# Substitutions in an antibody Fv directed at a DUF4649 family protein

Target, a DUF4649 family protein: MLNIYYQVAEDAKPMEKEYGSVNEFLQGQYLEVPPLQDHFKVIKATIDGEEVTLKDQTIGGLFNLLNK

Starting Fv, heavy (HC) and light (LC) variable domains: VH: EVQLVESGGGLVQPGGSLRLSCAASGFTFSDYWMNWVRQAPGKGLEWVGEIYTKSDSYTTHYAESVKGRFTISRDDSKNSLYLQMNSLKTEDTAVYYCAREEFGYKDGTIGPTGLGPWGQGTTVTVSS VL: DIVMTQTPLSLSVTPGQPASISCKSSQSFDESPLIQPLNWVLQKPGQSPQRLIYEVSKRASGVPDRFSGSGSGTDFTLKISRVEAEDVGVYYCMQALKPTTFGQGTKLEIK

Predicted structure:
């Protein structure tokens, strides 16, 4: 269970996206129109409730971290 | 039935202080972001500020016109939202509403959609 | 902040005729394709505001189907297919993508 708290733009209200697995997230980002754009800011992400340590706080950074 | 009831309005002099309350019922108050919105006589709606839930660390945001003078707080055990107003100015004269933030769901996404239930309002008059 | 601009600011309509109100935002909602928090709020004379339309086009509970919302990007529209006497009041568009802001309001009157 991957949960992502994110913002679509600077100073936007946070939103939450849930994926059943890390693999679902990765597969979604390969689509022609991904559900989440790479530049969206990541407030936090959790895997099975445990927070992921993320240096690049963007969807693109999360993808690079979790891709293998 | 969702209900929001504001109280604590009244007449106060410039530079004074006043505390407003909003009593919530008919829903799980602790699950919702809450907002204050005001309306000056004969004018439109103006957002005052918001407070998030415990899971968002009770984060608050304020309109620039009130920042540093107004403080929003909540007590989830009493289903109550508060607005502490300090250093009041004549331009703070308005009806003050509390309103509940609504959330939408789409394709595993949860996000705010705007204000749903509104209270009946409480009147604040700042005058010499 | 996102500035919301309504036109017209005042509207006088014969009962049974259609009405249309435009709302333009200073920033596009295209970056939020899943949930677009663009709303219409009605304040009837002497009453608190009430939710009319949310997420661009969804009617709030109890709102008659003569009310419809549409739009995308920066341009949004509220339409009333047949205005009735109880529709008088001030209509506000508002956004909740960023810290909440309202349009100036459009006063609807019956002539």
């Amino acid at each position: 269970m991957l949960n992502i708290y994110y913002q679509v733009a600077e100073d936007a209200k946070p939103m939450e996206k849930e994926y059943g697995s890390v693999n679902e997230f990765l597969q979604g980002q390969y689509l022609e129109v991904p559900p989440l754009q790479d530049h969206f800011k990541v407030i936090k992400a959790t895997i099975d409730g445990e927070e992921v340590t993320l240096k690049d706080q963007t969807i693109g950074g999360l993808f690079n971290l979790l891709n293998k | 039935e969702v209900q929001l009831v504001e109280s604590g309005g009244g007449l106060v002099q410039p530079g004074g202080s006043l505390r407003l309350s909003c009593a919530a019922s008919g829903f799980t108050f602790s699950d919702y972001w809450m907002n204050w919105v005001r309306q000056a006589p004969g004018k439109g709606l103006e957002w005052v500020g918001e407070i998030y839930t415990k899971s968002d660390s009770y984060t608050t945001h304020y309109a620039e016109s009130v920042k540093g003078r107004f403080t929003i707080s909540r007590d989830d055990s009493k289903n109550s939202l508060y607005l502490q107003m300090n250093s009041l100015k004549t331009e703070d004269t308005a009806v003050y509403y509390c309103a509940r933030e609504e959330f939408g769901y789409k394709d595993g996404t949860i996000g705010p959609t705007g204000l749903g239930p509104w209270g009946q309002g409480t009147t604040v008059t700042v005058s010499s | 902040d996102i500035v919301m601009t309504q036109t017209p600011l005042s509207l006088s309509v014969t009962p049974g005729q259609p009405a249309s109100i435009s709302c333009k935002s200073s920033q596009s909602f295209d970056e939020s394709p899943l949930i677009q928090p663009l709303n219409w709020v009605l304040q009837k004379p002497g009453q608190s505001p009430q939710r009319l339309i949310y997420e661009v086009s969804k009617r709030a509970s109890g709102v008659p189907d003569r009310f419809s919302g549409s739009g995308s990007g920066t341009d949004f529209t509220l339409k009333i297919s047949r205005v009735e006497a109880e529709d008088v009041g001030v209509y506000y568009c508002m956004q909740a993508l960023k810290p909440t802001t309202f349009g100036q309001g459009t006063k609807l009157e019956i002539k």

The site centred on a target loop containing V8, D11, A12, K13 and P14, and on the following strand, M15 to E18. In the starting complex, both antibody chains surrounded target K13, while CDR-H3 formed backbone hydrogen bonds with the strand. Binder residues are marked HC or LC and numbered sequentially along each chain, not by an antibody scheme.

All structures were computed, and the effect of each substitution was inferred from the predicted interface rather than measured. Each variant was built on, and compared with, the best design so far, termed the reference.

## HC D56R / LC K98L

Predicted affinity: a large decline from the reference. In the reference, LC K98 of CDR-L3 lay against target D11 and A12 and formed a salt bridge with D11, while HC D56 of CDR-H2 only grazed target Y5. The variant could not be placed reliably on the target. Leucine cannot form that salt bridge, a plausible cause, but the two substitutions were not tested separately.

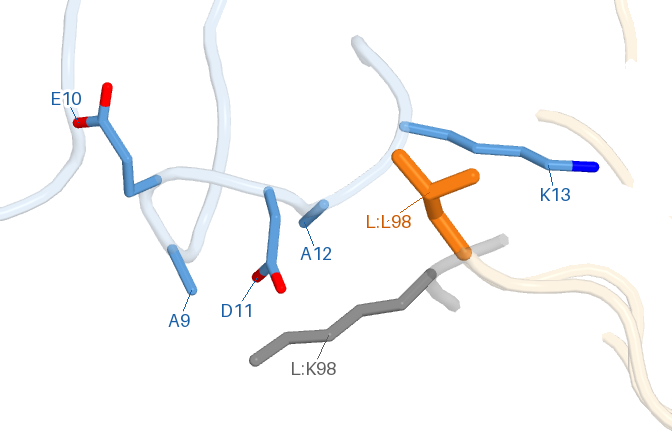
LC K98L beside target A9, E10, D11, A12 and K13, with the old side chain gray, the new one orange and target residues blue. Each close-up shows one of several predicted models, with close polar atoms joined by dashes; some don't hold up in repeat predictions, and the text doesn't count them.

## HC S55A

HC S55A probably left the binder holding the target about as tightly, according to the prediction. Neither serine nor alanine at this CDR-H2 position made a lasting target contact, so the hydroxyl appeared dispensable. The substitution was not retained.

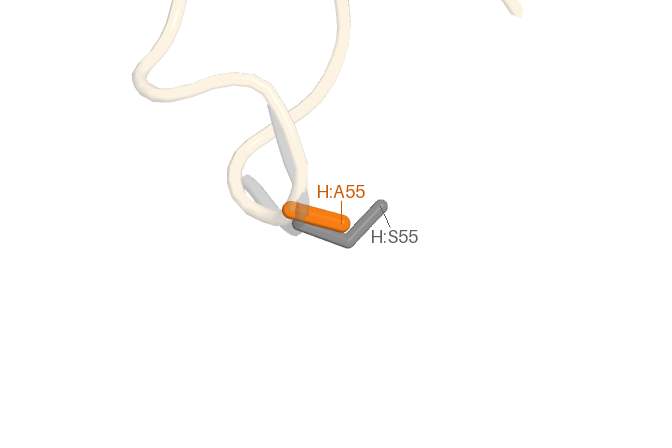
HC S55A, with no target residue near enough to be drawn.

## LC S32Y/T100Q

With LC S32Y/T100Q introduced, predicted affinity fell. The tyrosine in CDR-L1 rested against target V8, as the serine had, and the glutamine in CDR-L3 preserved the threonine's hydrogen bond to target K13. The contacts therefore did not explain the loss, although either larger side chain may have fitted less well.

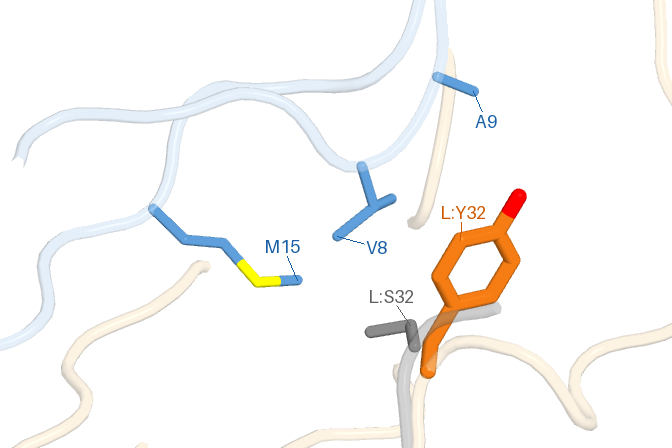
LC S32Y with target V8, A9 and M15.

## HC P112E

The HC P112E variant was predicted to bind far less tightly than the reference. The CDR-H3 proline had packed against target K13, whereas glutamate scarcely reached it. A new contact between HC I110 and target E16 did not compensate. Although glutamate complements lysine in charge, target K13 was already paired with HC E50 and E101, and the proline's packing and rigidity were probably worth more than another carboxylate.

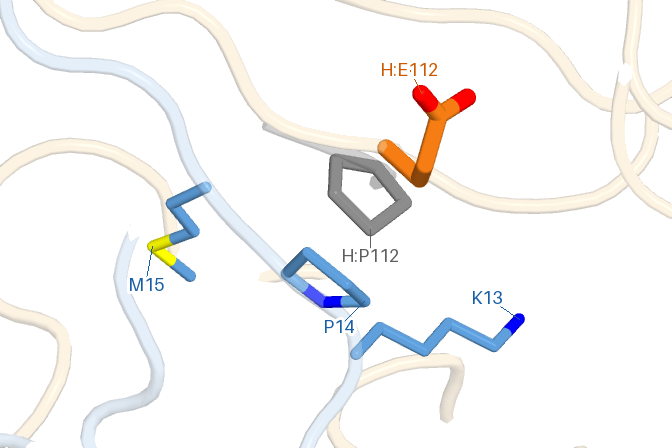
HC P112E with target K13, P14 and M15.

## HC G108L

There was reason to expect that HC G108L made binding neither stronger nor weaker. Leucine kept the main-chain hydrogen bond between this CDR-H3 position and target E18, and added packing against the same residue. Nonpolar contact with a charged side chain apparently offered little, and glycine was retained.

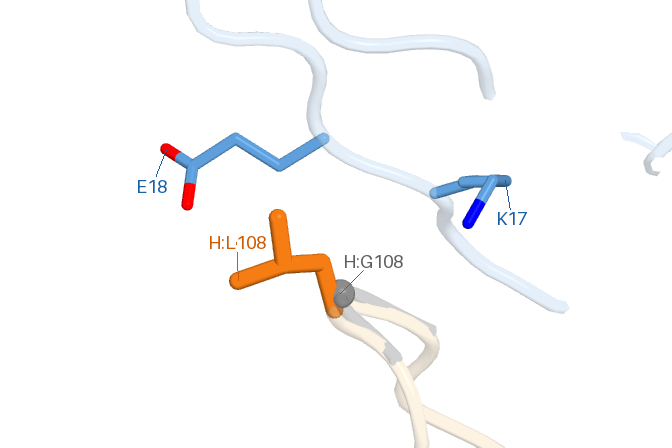
HC G108L beside target K17 and E18.

## HC W33L

The predicted effect of HC W33L was to weaken binding. The CDR-H1 tryptophan had lain against target K13 and P14, while leucine made no persistent contact. A broad indole suits both the aliphatic stem of lysine and the ring of proline, and leucine was probably too small to cover them.

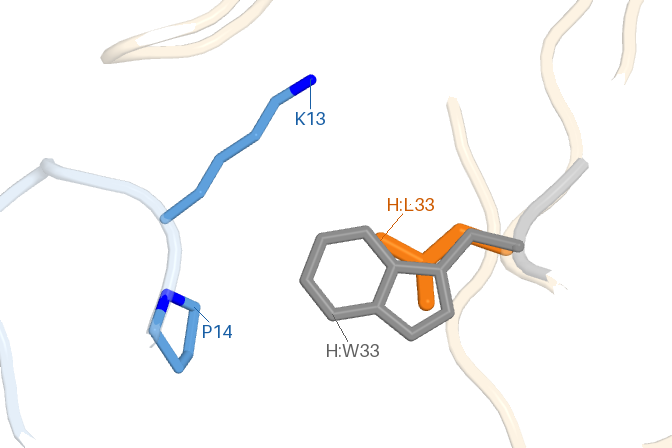
HC W33L with target K13 and P14.

## LC T100W

Predicted affinity: a steep drop from the reference. Threonine had hydrogen-bonded to target K13, but tryptophan made only marginal contact with it. HC I110 again gained packing against target E16 without offsetting the loss. The indole was probably too bulky for the space around the lysine.

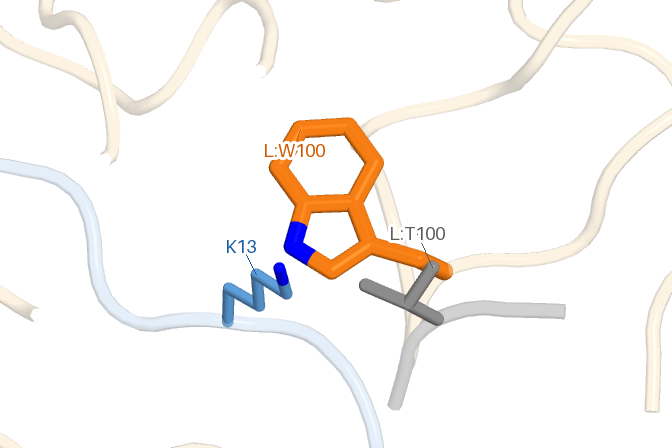
LC T100W next to target K13.

## HC I110Y

In the prediction, HC I110Y probably left binding about as tight as before. Both residues at this CDR-H3 position formed a main-chain hydrogen bond with target E16, an interaction that needs no particular side chain. The ring added no contact, and the starting design remained the reference.

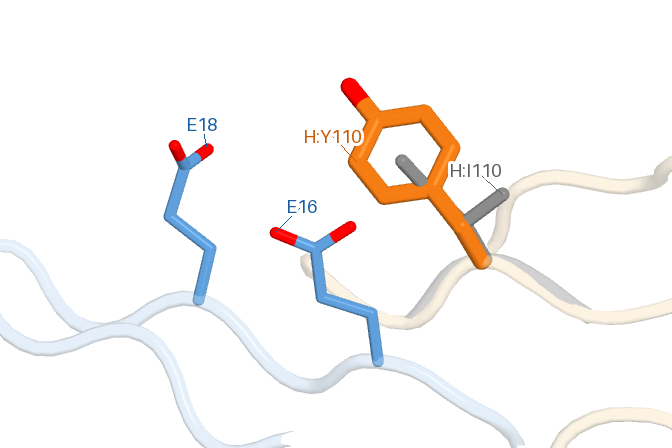
HC I110Y with target E16 and E18.

## LC P33L/L34P

With LC P33L/L34P introduced, computed affinity rose, and the variant became the reference. Before this exchange within CDR-L1, LC P33 had no stable target contact and LC L34 only brushed target Y6 and P35. Afterwards, LC L33 packed against target V8, LC P34 had no lasting contact, and HC I110 gained packing against target E16.

Leucine against valine is a favorable nonpolar pairing, and moving the proline may also have reshaped the loop. Neither substitution could be credited alone.

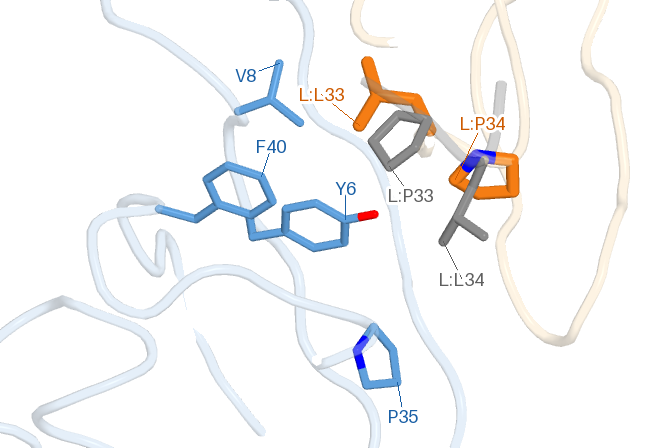
LC P33L/L34P with target Y6, V8, P35 and F40.

## HC Y52V

The complex with the HC Y52V variant was modelled as much weaker than the reference complex. The CDR-H2 tyrosine had rested against target P14, and with valine no dependable binding mode emerged. Aromatic rings stack well on proline, and a short, branched side chain probably could not supply that surface.

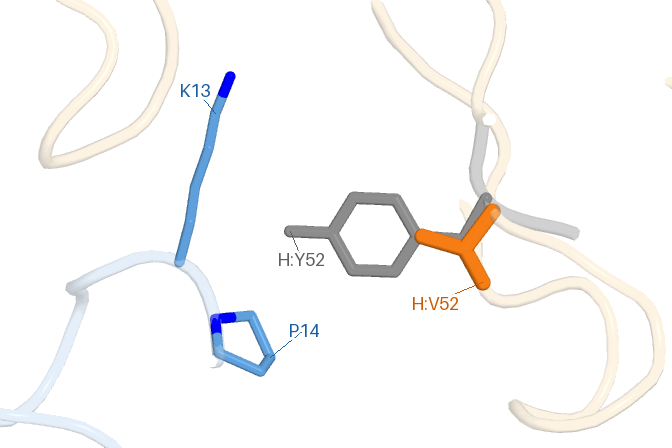
HC Y52V beside target K13 and P14.

## HC S55R

HC S55R was expected to make binding stronger, and it was carried forward. In the reference, the CDR-H2 serine made only glancing contact with target K44. Arginine packed against target Y5 and formed a salt bridge with target E16, both strand residues. Its length and positive charge probably let it engage an aromatic and acidic patch that neither serine nor alanine had reached.

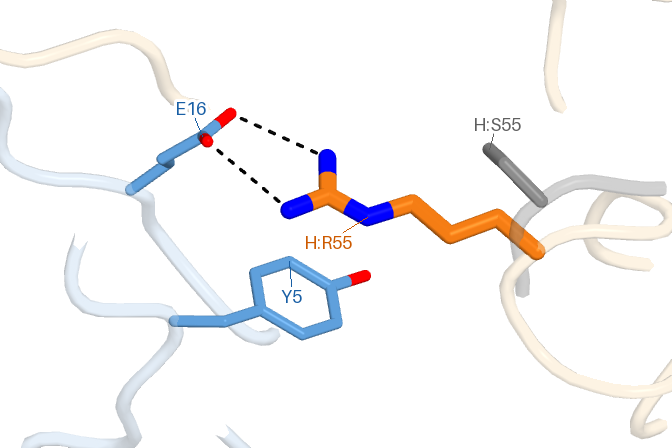
HC S55R with target Y5 and E16.

## LC D30L/A96G

The computed effect of LC D30L/A96G was to leave binding essentially as it was. LC D30 in CDR-L1 had grazed target Q37, and leucine made no steady contact. LC position 96 in CDR-L3 touched target K13 only lightly as either alanine or glycine. Such marginal contacts were consistent with the neutral result, and the pair was not kept.

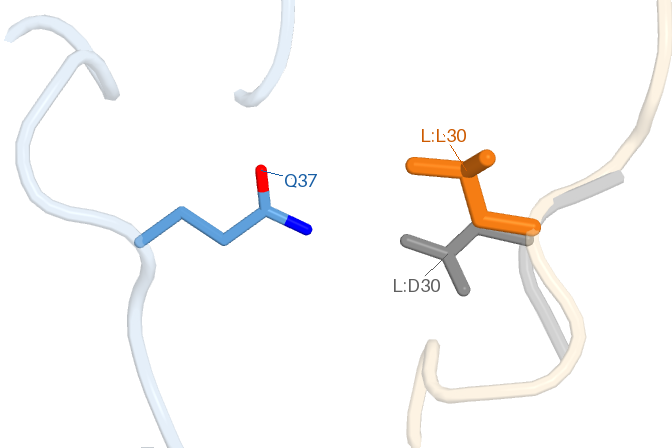
LC D30L near target Q37.

## HC R55A/T113V

Predicted affinity: a decline from the reference. Alanine lost both the arginine's packing against target Y5 and its salt bridge with target E16. HC position 113 in CDR-H3 had no persistent contact as either threonine or valine. Given the earlier gain from HC S55R, removal of the arginine was the likelier cause, although an indirect effect of HC T113V was not excluded.

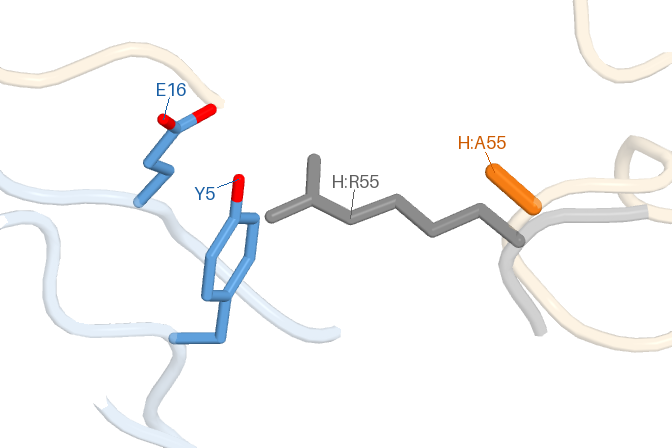
HC R55A with target Y5 and E16.

## HC I110T

HC I110T probably left the binder holding the target more tightly, as modelled, and the variant became the reference. The main-chain hydrogen bond to target E16 was present before and after, so the contacts at this position did not account for the gain. Threonine keeps the β-branching that favors an extended backbone, and it may have suited the nearby glutamate better than the larger, more hydrophobic isoleucine or tyrosine.

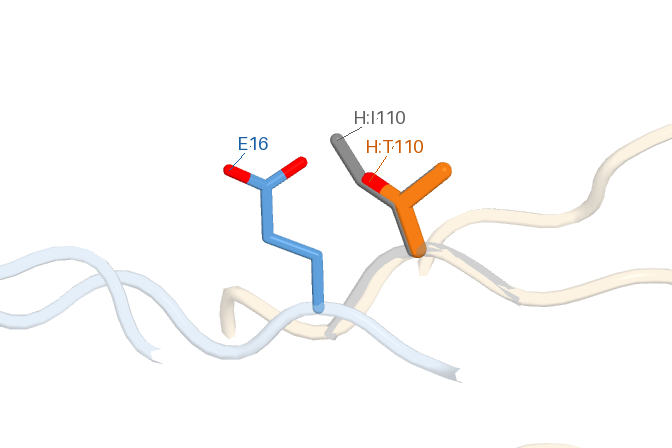
HC I110T beside target E16.

## HC D56L / LC T100K

With HC D56L and LC T100K introduced, predicted affinity fell sharply. In this reference, HC D56 packed against target Y5 and hydrogen-bonded to it, and LC T100 hydrogen-bonded to target K13. The variant yielded no reliable complex. A leucine side chain cannot hydrogen-bond, and lysine would bring bulk and like charge close to target K13, so either substitution or both could have been responsible.

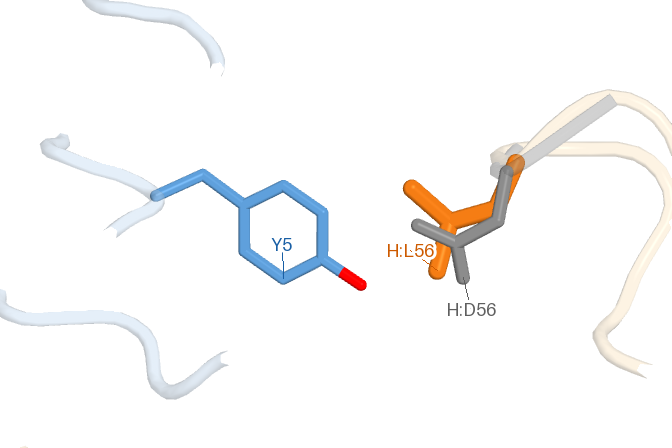
HC D56L near target Y5, with the variant laid onto the reference pose.

## HC E101Q/P112Q

The HC E101Q/P112Q variant was computed to bind far less tightly than the reference. Both CDR-H3 residues had engaged target K13, the glutamate through a salt bridge and the proline through packing. The variant's position on the target was uncertain. Loss of the charge may have contributed, but replacing the proline alone had already been very costly in HC P112E, so the share due to HC E101Q was unknown.

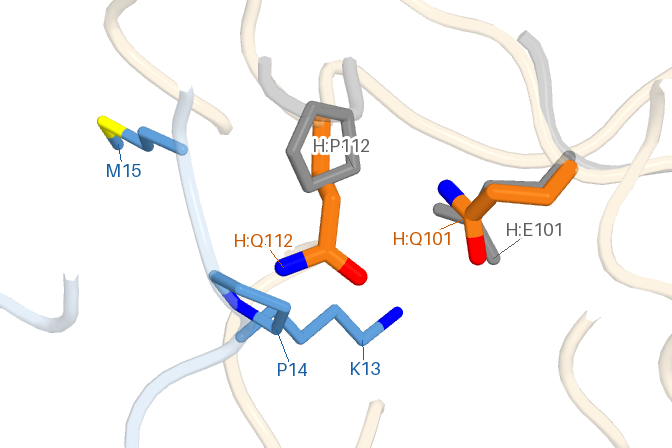
HC E101Q/P112Q with target K13, P14 and M15, with the variant superimposed on the reference pose.

## LC T100V

There was reason to expect that LC T100V neither strengthened nor weakened binding. Valine gave up the hydrogen bond to target K13 and made only slight contact with it. Because valine closely matches threonine in shape, while tryptophan had fared very poorly, size appeared to matter more here than the hydroxyl. Threonine was retained.

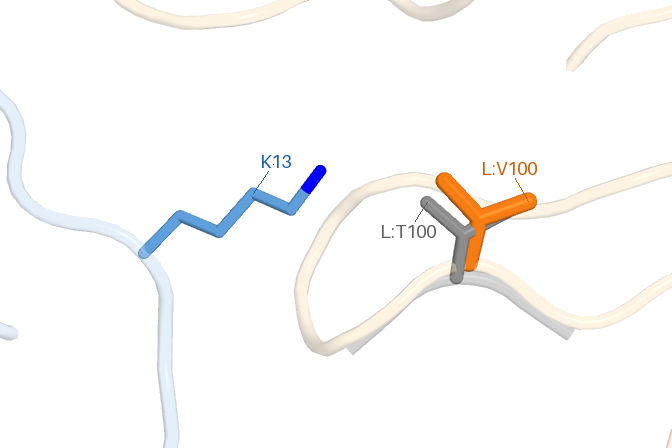
LC T100V next to target K13.

## HC G108L / LC L33I

The predicted effect of HC G108L with LC L33I was to weaken binding greatly. In the reference, HC G108 shared a main-chain hydrogen bond with target E18, and LC L33 by then only skimmed target V8. No trustworthy pose was obtained for the variant, and these contacts did not explain so large a loss. HC G108L alone had been neutral in the starting design, which suggested a cost from LC L33I, from the combination, or from the changed background.

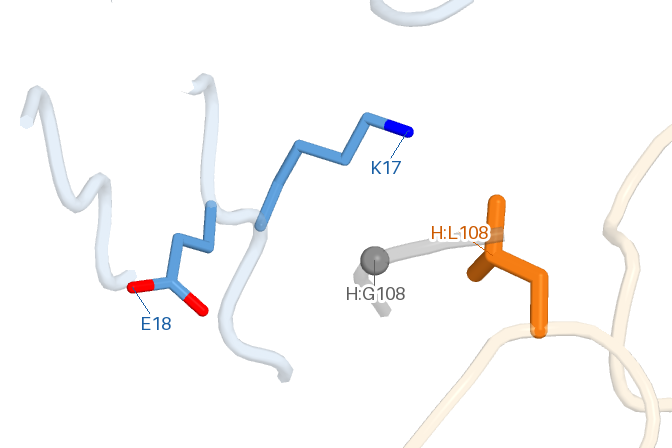
HC G108L beside target K17 and E18, with the variant overlaid on the reference pose.

## HC S55R/I110T / LC P33L/L34P

The best design carried HC S55R/I110T and LC P33L/L34P. It was predicted to bind far better than the starting Fv, and its interface was modelled with confidence. Its contacts also included HC T109 against target M15 and a hydrogen bond between LC D30 and target Q37.

Final Fv sequence: VH: EVQLVESGGGLVQPGGSLRLSCAASGFTFSDYWMNWVRQAPGKGLEWVGEIYTKRDSYTTHYAESVKGRFTISRDDSKNSLYLQMNSLKTEDTAVYYCAREEFGYKDGTTGPTGLGPWGQGTTVTVSS VL: DIVMTQTPLSLSVTPGQPASISCKSSQSFDESLPIQPLNWVLQKPGQSPQRLIYEVSKRASGVPDRFSGSGSGTDFTLKISRVEAEDVGVYYCMQALKPTTFGQGTKLEIK

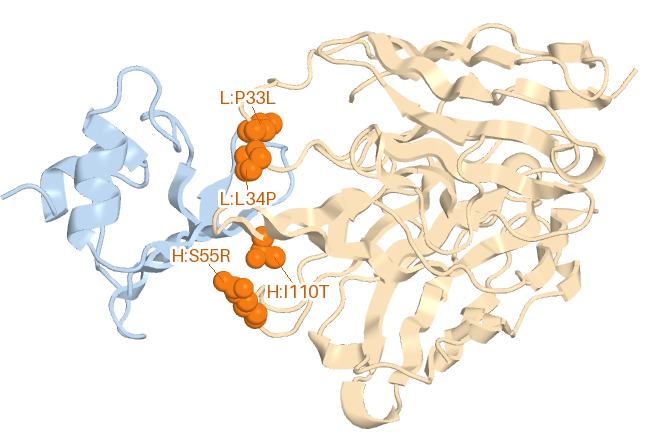
The whole final complex, with the target pale blue, the binder pale orange and side chains that differ from the start as orange spheres.

## What the predictions favored for this target

The predictions favored a close-fitting enclosure around target K13 and P14: aromatic rings at HC 33 and 52, proline at HC 112, and a small, β-branched threonine or valine at LC 100. The acids HC E50 and E101 paired with target K13, LC L97 bonded to its backbone, and LC K98 paired with target D11, although none of these binder residues was tested alone.

Along the target strand, CDR-H3 relied largely on backbone hydrogen bonds from HC 107, 108 and 110, with threonine preferred at HC 110. Arginine was favored at HC 55 for reaching target Y5 and E16, alongside a hydrogen-bonding aspartate at HC 56. In CDR-L1, LC L33 and P34 were favored as a pair.

The predictions disfavored trading the aromatic rings for smaller aliphatic side chains, replacing HC P112 even with a charge complementary to target K13, and adding bulk at LC 100. Larger side chains at HC 108 and 110 brought no predicted benefit.